Substitutions in a nanobody against a Neolewinella thioredoxin family protein

The target is a thioredoxin family protein from Neolewinella, possibly a single domain of it: MSHLSEHKSLSDSSLNLWLNQSDQQLVLVVFKADWAGGVAILKGFIDKILIEMPGVQVYWVDVESNKDLSLSFGINQIPSIIMLRDHEVVDHINGILPRRKLSARMARHL

The starting nanobody, numbered sequentially along its chain, is: QVQLVESGGGLVQPGRSLRLSCAASGYPVHLFNMAWYRQAPGKQRELVASISALGSTNYADSVKGRFTISRDNGKNTVYLQMNSLKPEDTAVYYCNVGLGSYWGQGTQVTVSS

Backbone model:
């Protein structure tokens, strides 16, 4: 069975999944690309934060494979983070924040 | 397929007001960056106003203080309130999602005496 494609609708199954999960927990959608540096550093920060902040769901999205979705969220720096909670965008971080600042931003929306 | 329908345009005298509406079909306007662009005959489309998912707004210098972008998530609609209209505001106004990914058909605004 083939999956429905984002290019037909912006309300695809992935976006709906993230929104539904955001009713129960903070969801981070992290936009990345092979050509953009710093992704490994950000992953390390997130991994350490999640040790102390259980119940946060993180999704990694490649912008080259998801151009329409990336543009719809207004992604113009890579990496970037969209935070979802209760079916809303609650934060948008361009680039990489120091770990403590990222943790503080996430904690606001638990 | 995303559908954006602009409405509220018309012919008005200088100094008057209009409110444009952009109704999105099956597309949650509160999750994404939304914008109004305009295009006058013989010119390129230009950004007029934008509103982010977080509510931050930006305006072209030519419309600051006169135009206001807003949205009503319950009606899934984005608005452009245009006050103190000038002949220079004459254009087709387009609603846009995703910094150029999807466009409506546009609504004509004509400001003339």
């Amino acid at each position: 069975m083939s999956h429905l494609s984002e290019h037909k609708s912006l309300s695809d199954s992935s976006l709906n999944l993230w929104l539904n999960q955001s009713d129960q927990q903070l969801v981070l959608v992290v936009f990345k690309a092979d050509w953009a540096g710093g992704v490994a550093i950000l992953k390390g920060f997130i991994d350490k934060i999640l040790i102390e902040m259980p119940g946060v769901q993180v999704y990694w999205v490649d912008v080259e494979s998801n151009k329409d979705l990336s543009l719809s969220f207004g992604i113009n720096q890579i990496p970037s983070i969209i935070m979802l909670r209760d079916h809303e965008v609650v934060d948008h971080i361009n680039g990489i924040l120091p770990r403590r600042k990222l943790s503080a931003r996430m904690a606001r929306h638990l | 397929q995303v559908q954006l329908v602009e409405s509220g345009g018309g012919l008005v005298q200088p100094g008057r007001s209009l409110r444009l509406s952009c109704a999105a079909s099956g597309y949650p306007v509160h999750l994404f960056n939304m914008a109004w662009y305009r295009q006058a005959p013989g010119k390129q489309r230009e950004l007029v106003a934008s509103i982010s998912a977080l509510g931050s707004t930006n305006y072209a210098d030519s419309v600051k203080g006169r135009f206001t972008i807003s949205r009503d998530n319950g009606k899934n609609t984005v608005y452009l309130q245009m006050n103190s209209l000038k002949p220079e505001d004459t254009a087709v106004y387009y609603c846009n999602v995703g910094l150029g990914s999807y466009w409506g058909q546009g609504t004509q605004v004509t400001v003339s005496s």

All structures and outcomes here come from computation, and none has been measured experimentally.

1. Four substitutions enter the nanobody together: histidine in place of Tyr27, arginine in place of Phe32 and serine in place of Asn33 in CDR1, and arginine in place of Gly98 in CDR3. The design ranks far below its parent, the starting sequence, and has no reliable docking position. In the parent, Phe32 packs against target Ser72 and Phe73, Asn33 makes a backbone hydrogen bond with Ser72, and Gly98 grazes Leu71 and Ser72. Two large, charged side chains may be hard to accommodate there, but no single substitution can be blamed.

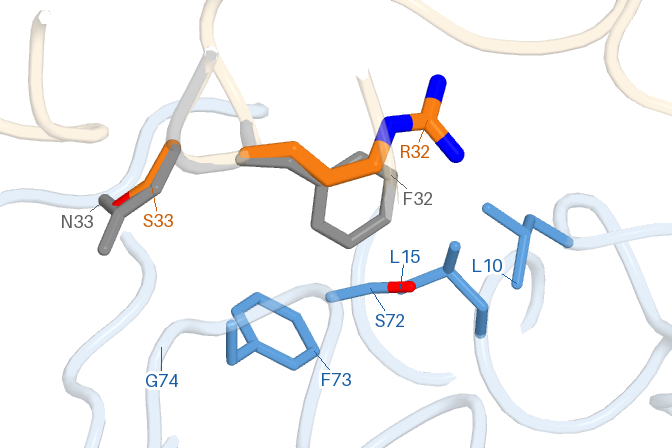
Arginine in place of Phe32 and serine in place of Asn33 are overlaid on the parent's pose near target Ser72, Phe73 and Gly74, with old side chains gray, new ones orange and target residues blue. Here and below, any dashes link polar atoms that lie close in one sampled model; the discussion ignores those that don't recur across predictions.

2. Histidine in place of Leu31, in CDR1, is computed to be strongly unfavorable. The leucine lies against target Leu19 and Glu88, whereas the variant cannot be placed with confidence. A flat, polar ring is probably a poor replacement for an aliphatic side chain beside Leu19.

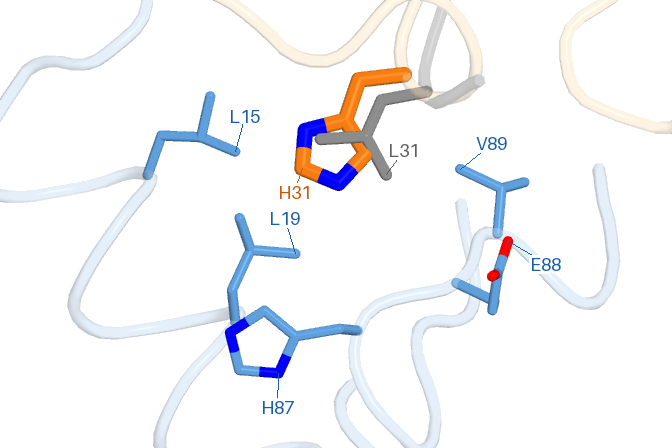
Histidine in place of Leu31 is overlaid on the parent's pose near target Leu19, His87 and Glu88.

3. With glutamine in place of Leu54, in CDR2, the design ranks much worse. Leu54 rests along a target strand at Val89, Val90 and Asp91, and no convincing complex emerges with glutamine. The two side chains are similar in size, so lost hydrophobic character is the likely cause.

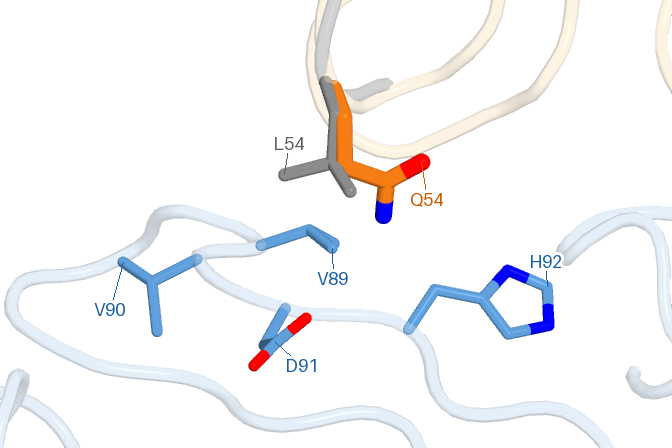
Glutamine in place of Leu54 is overlaid on the parent's pose beside target Val89, Val90 and Asp91.

4. Aspartate in place of Gly26, in CDR1, leaves the ranking essentially unchanged. Neither residue makes a persistent contact with the target, so the new charge apparently has little to act on. The starting sequence remains the parent.

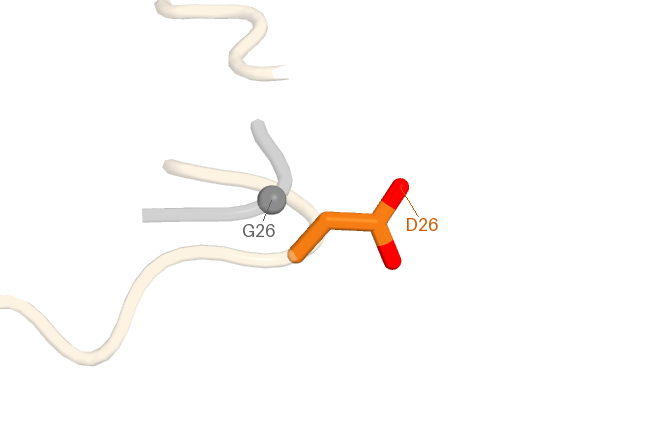
Aspartate in place of Gly26 is shown, with no target residue near enough to draw.

5. Glutamine in place of Asn33 ranks higher and is carried forward. The backbone hydrogen bond to target Ser72 persists, and the new contacts appear in CDR3, where nanobody Leu99 forms a backbone hydrogen bond with target Leu71 and packs against Leu71 and Gly74. The longer side chain may help indirectly, by letting CDR3 settle against the end of that target helix.

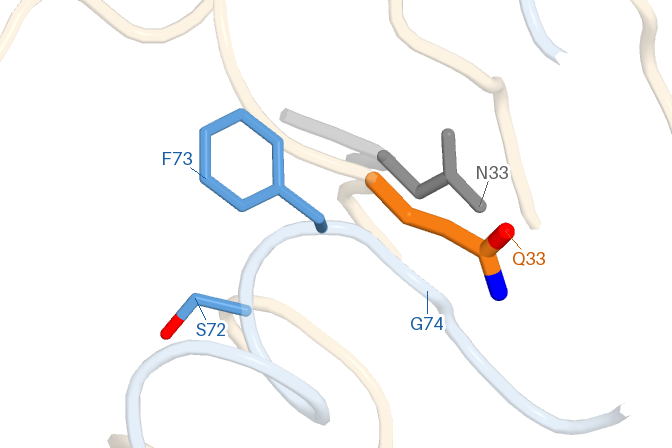
Glutamine in place of Asn33 is shown with target Ser72, Phe73 and Gly74.

6. Glycine in place of Val97, at the base of CDR3, ranks far lower than the new parent. The valine packs against target Ser72, and without it the binding mode is uncertain. In this background its side chain may be needed for that contact or for bracing the loop.

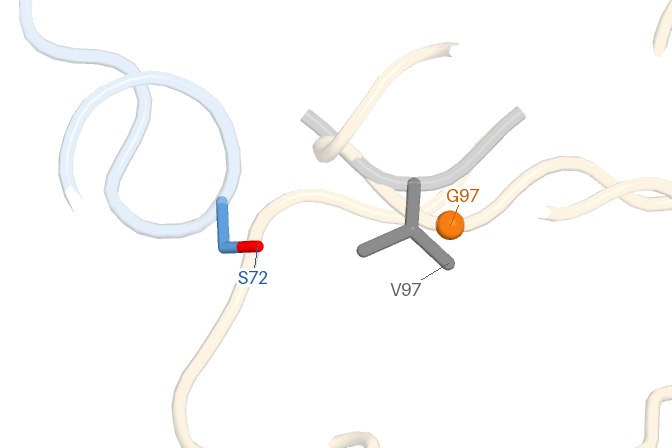
Glycine in place of Val97 is shown with target Ser72.

7. Glutamate in place of Ala53, in CDR2, is computed to be highly unfavorable. The alanine's methyl group sits against target Val89, while the variant finds no dependable pose. A longer, charged side chain probably fits badly on this nonpolar spot.

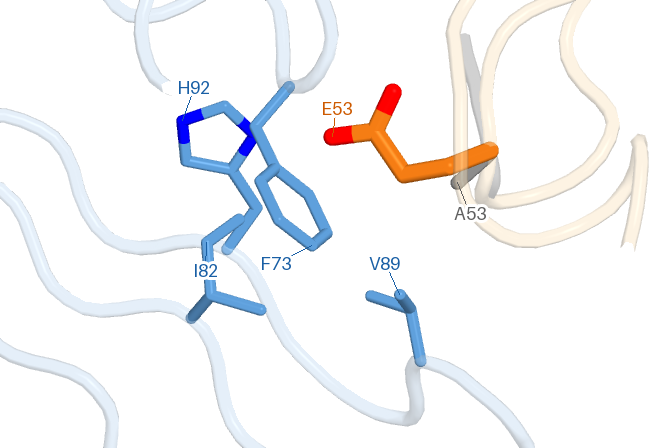
Glutamate in place of Ala53 is overlaid with target Phe73, Ile82, Val89 and His92.

8. Histidine in place of Ser101, in CDR3, ranks about level with the parent and is not kept. The serine hydrogen-bonds to the backbone of target Asp68. Histidine also bonds to Asp68 and adds packing against Asp68 and Leu71, but nanobody Leu99 loses its hydrogen bond and packing with Leu71. Gain and loss plausibly cancel.

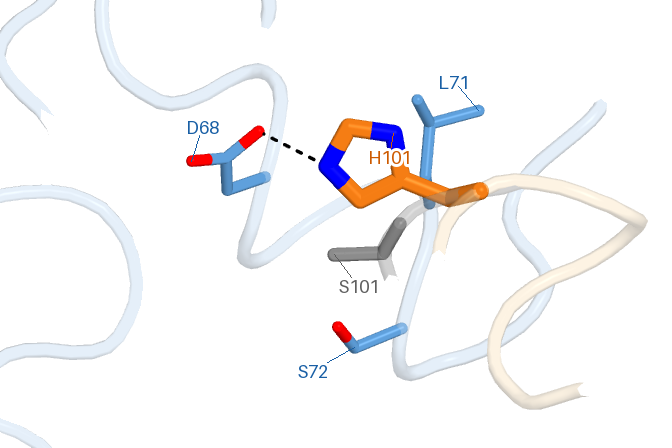
Histidine in place of Ser101 is shown with target Asp68, Leu71 and Ser72.

9. Threonine in place of Tyr27 makes no appreciable difference to the rank. The tyrosine ring reaches target Leu10, and the shorter threonine has no lasting contact, which suggests that this packing contributes little here. The parent retains its tyrosine.

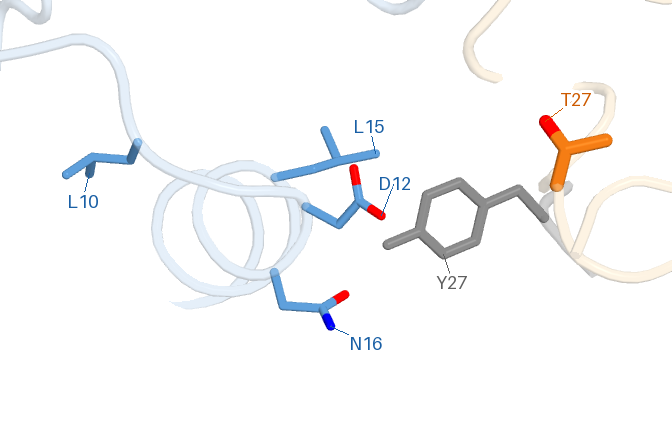
Threonine in place of Tyr27 is shown with target Leu10, Asp12, Leu15 and Asn16.

10. This design combines serine in place of Gly26, asparagine in place of Ser52, aspartate in place of Asn58 and valine in place of Ser101. It ranks better, and all four pass into the new parent. Valine gives up the hydrogen bond to target Asp68 for packing against Asp68 and Leu71. Ser26 just brushes target Ser9, and CDR2 positions 52 and 58 make no consistent contact before or after. The valine is the most visible change at the interface, but the gain can be assigned only to the set.

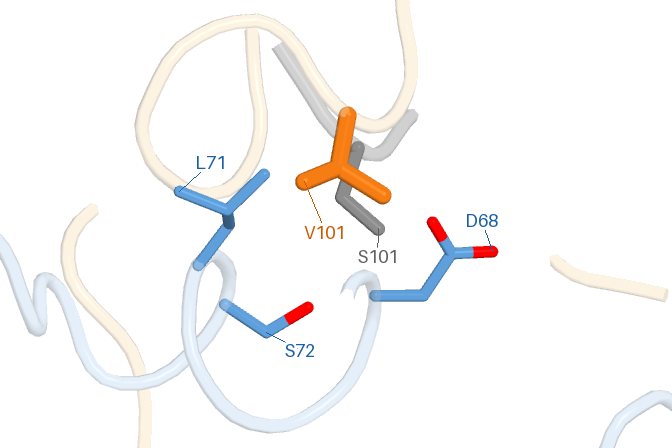
Valine in place of Ser101 is shown with target Asp68, Leu71 and Ser72.

11. Leucine in place of Gln33 is computed to be favorable, and this design becomes the parent. Both residues make the backbone hydrogen bond with target Ser72 and pack against Gly74, so the contacts alone do not explain the gain. A nonpolar side chain may cover the glycine with less cost in shedding water than an amide.

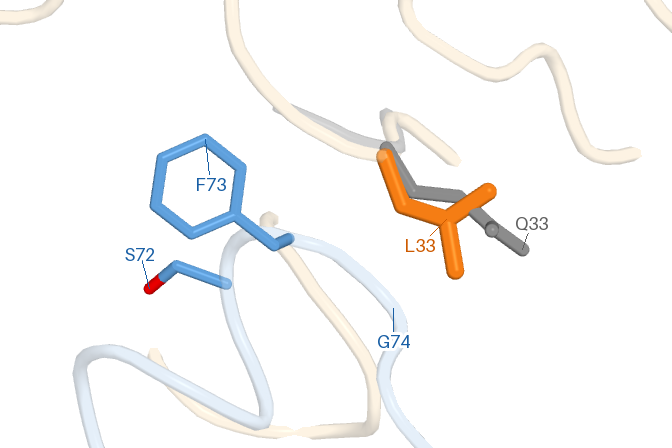
Leucine in place of Gln33 is shown with target Ser72, Phe73 and Gly74.

12. Phenylalanine in place of Leu33 comes with threonine in place of Asn52, asparagine in place of Asp58 and serine in place of Val101. Together they rank lower, so the parent stands. Phe33 keeps the contacts with target Ser72 and Gly74, and positions 52 and 58 stay clear of the target. Ser101 only skims the helix that valine packed against, and two hydrogen bonds disappear: nanobody Tyr27 to target Ser72, and nanobody Leu99 to target Leu71. A bulkier residue 33, a more polar residue 101 or both could be responsible.

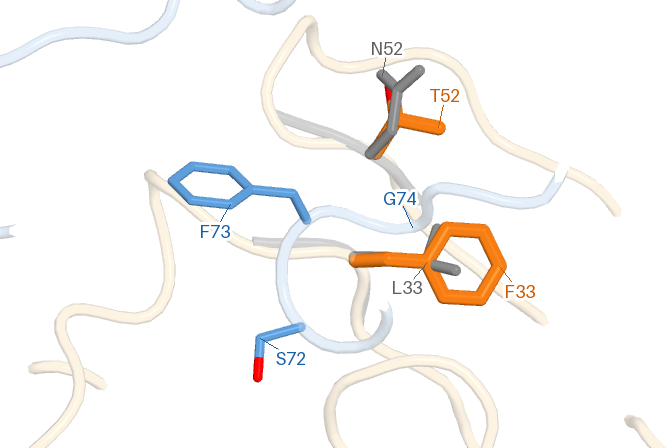
Phenylalanine in place of Leu33 and threonine in place of Asn52 are shown with target Ser72, Phe73 and Gly74.

13. Leucine in place of Val101 is computed to be roughly neutral. Both pack against target Asp68 and Leu71, so the site seems to accept the extra carbon without rewarding it. Valine stays.

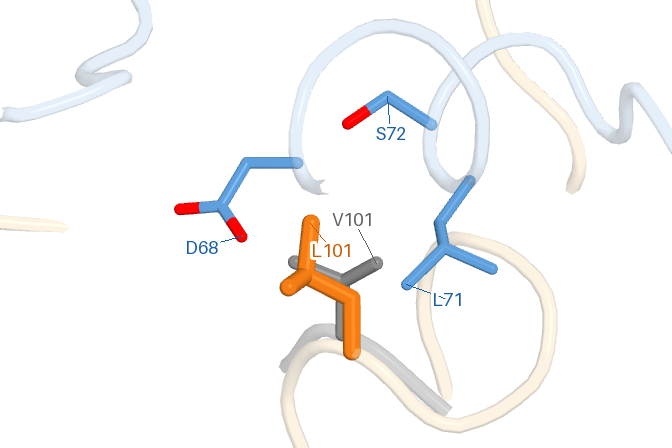
Leucine in place of Val101 is shown with target Asp68, Leu71 and Ser72.

14. Glycine in place of Leu33 ranks far worse. The packing on target Gly74 and the backbone hydrogen bond with Ser72 both go, leaving only a glancing contact with Ser72. Nanobody Leu99 also loses its bond to target Leu71, and Leu54 its packing on Asp91, although His30 gains contact with Glu88. Even a main-chain bond can evidently depend on a side chain, perhaps because it restrains the backbone and fills the adjoining space.

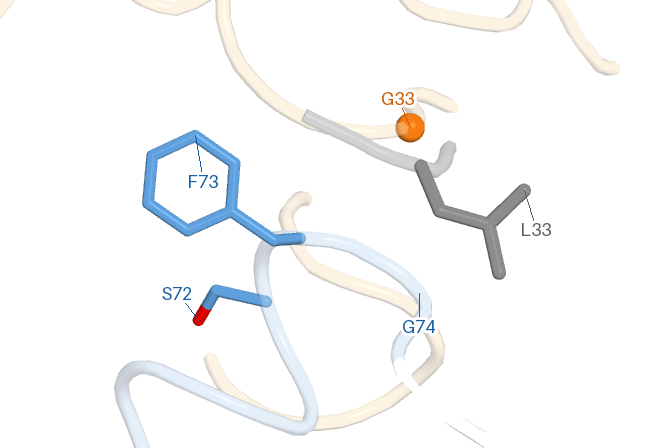
Glycine in place of Leu33 is shown with target Ser72, Phe73 and Gly74.

15. Glycine in place of Val97 is tried again, on a parent that has acquired Ser26, Leu33, Asn52, Asp58 and Val101 since design 6. This time it ranks higher and is kept. Here the valine makes only marginal contact with target Ser72; glycine makes none, and nanobody Tyr27 gains packing against that serine. The valine may have become dispensable, with its removal letting the tyrosine settle closer. A substitution's effect can thus reverse with its background.

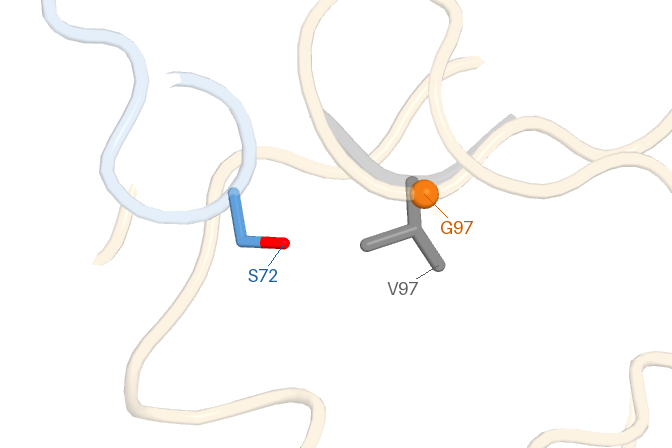
Glycine in place of Val97 is shown with target Ser72.

16. With isoleucine in place of Gly98, the design ranks much lower, and the parent is retained. The glycine lightly touches target Leu71 and Ser72, and the variant yields no trustworthy pose. There may be no room for a branched side chain, or the loop may need glycine's backbone freedom. Either would fit design 1, although Arg98 was not tested alone there.

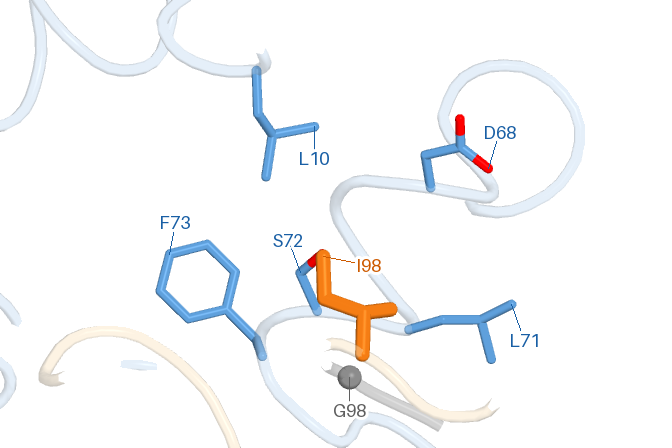
Isoleucine in place of Gly98 is overlaid on the parent's pose near target Leu71, Ser72 and Phe73.

The best overall is design 15, which ranks far above the starting nanobody and has a confidently predicted interface. It differs from the start by Ser26, Leu33, Asn52, Asp58, Gly97 and Val101.

Its sequence is: QVQLVESGGGLVQPGRSLRLSCAASSYPVHLFLMAWYRQAPGKQRELVASINALGSTDYADSVKGRFTISRDNGKNTVYLQMNSLKPEDTAVYYCNGGLGVYWGQGTQVTVSS

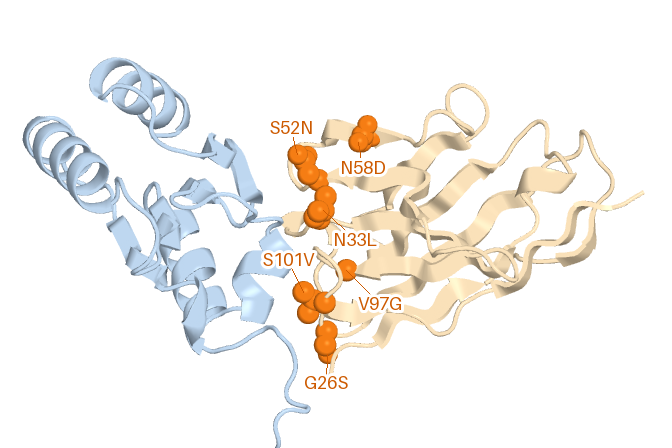
The whole final complex is shown with the target pale blue, the nanobody pale orange and the side chains that differ from the start as orange spheres.

The predictions favor a binder that covers two parts of this target with mostly nonpolar side chains, supported by backbone hydrogen bonds. At the target helix and loop from Asp68 to Gly74, nanobody residues 33 and 99 pair their backbones with Ser72 and Leu71, and both cover Gly74. Leucine is the best residue tried at 33, and valine or leucine serves at 101. Nanobody Phe32 lies against target Leu10, Leu69, Ser72 and Phe73, while Tyr27 and Tyr102 also reach Leu10, with Tyr27 hydrogen-bonding to Ser72. These aromatic contacts are less well tested, and Tyr27 was replaceable in an earlier parent.

Around the target strand from Glu88 to Asp91, the predictions favor leucine at nanobody positions 31 and 54 and a small alanine at 53, with His30 bonding to the backbone of target His87. They argue against polar or charged replacements at 31, 53 and 54, against glycine at 33 and against bulk at 98. Glycine at 97 is favored only in the later background, where the valine has already lost most of its contact with the target.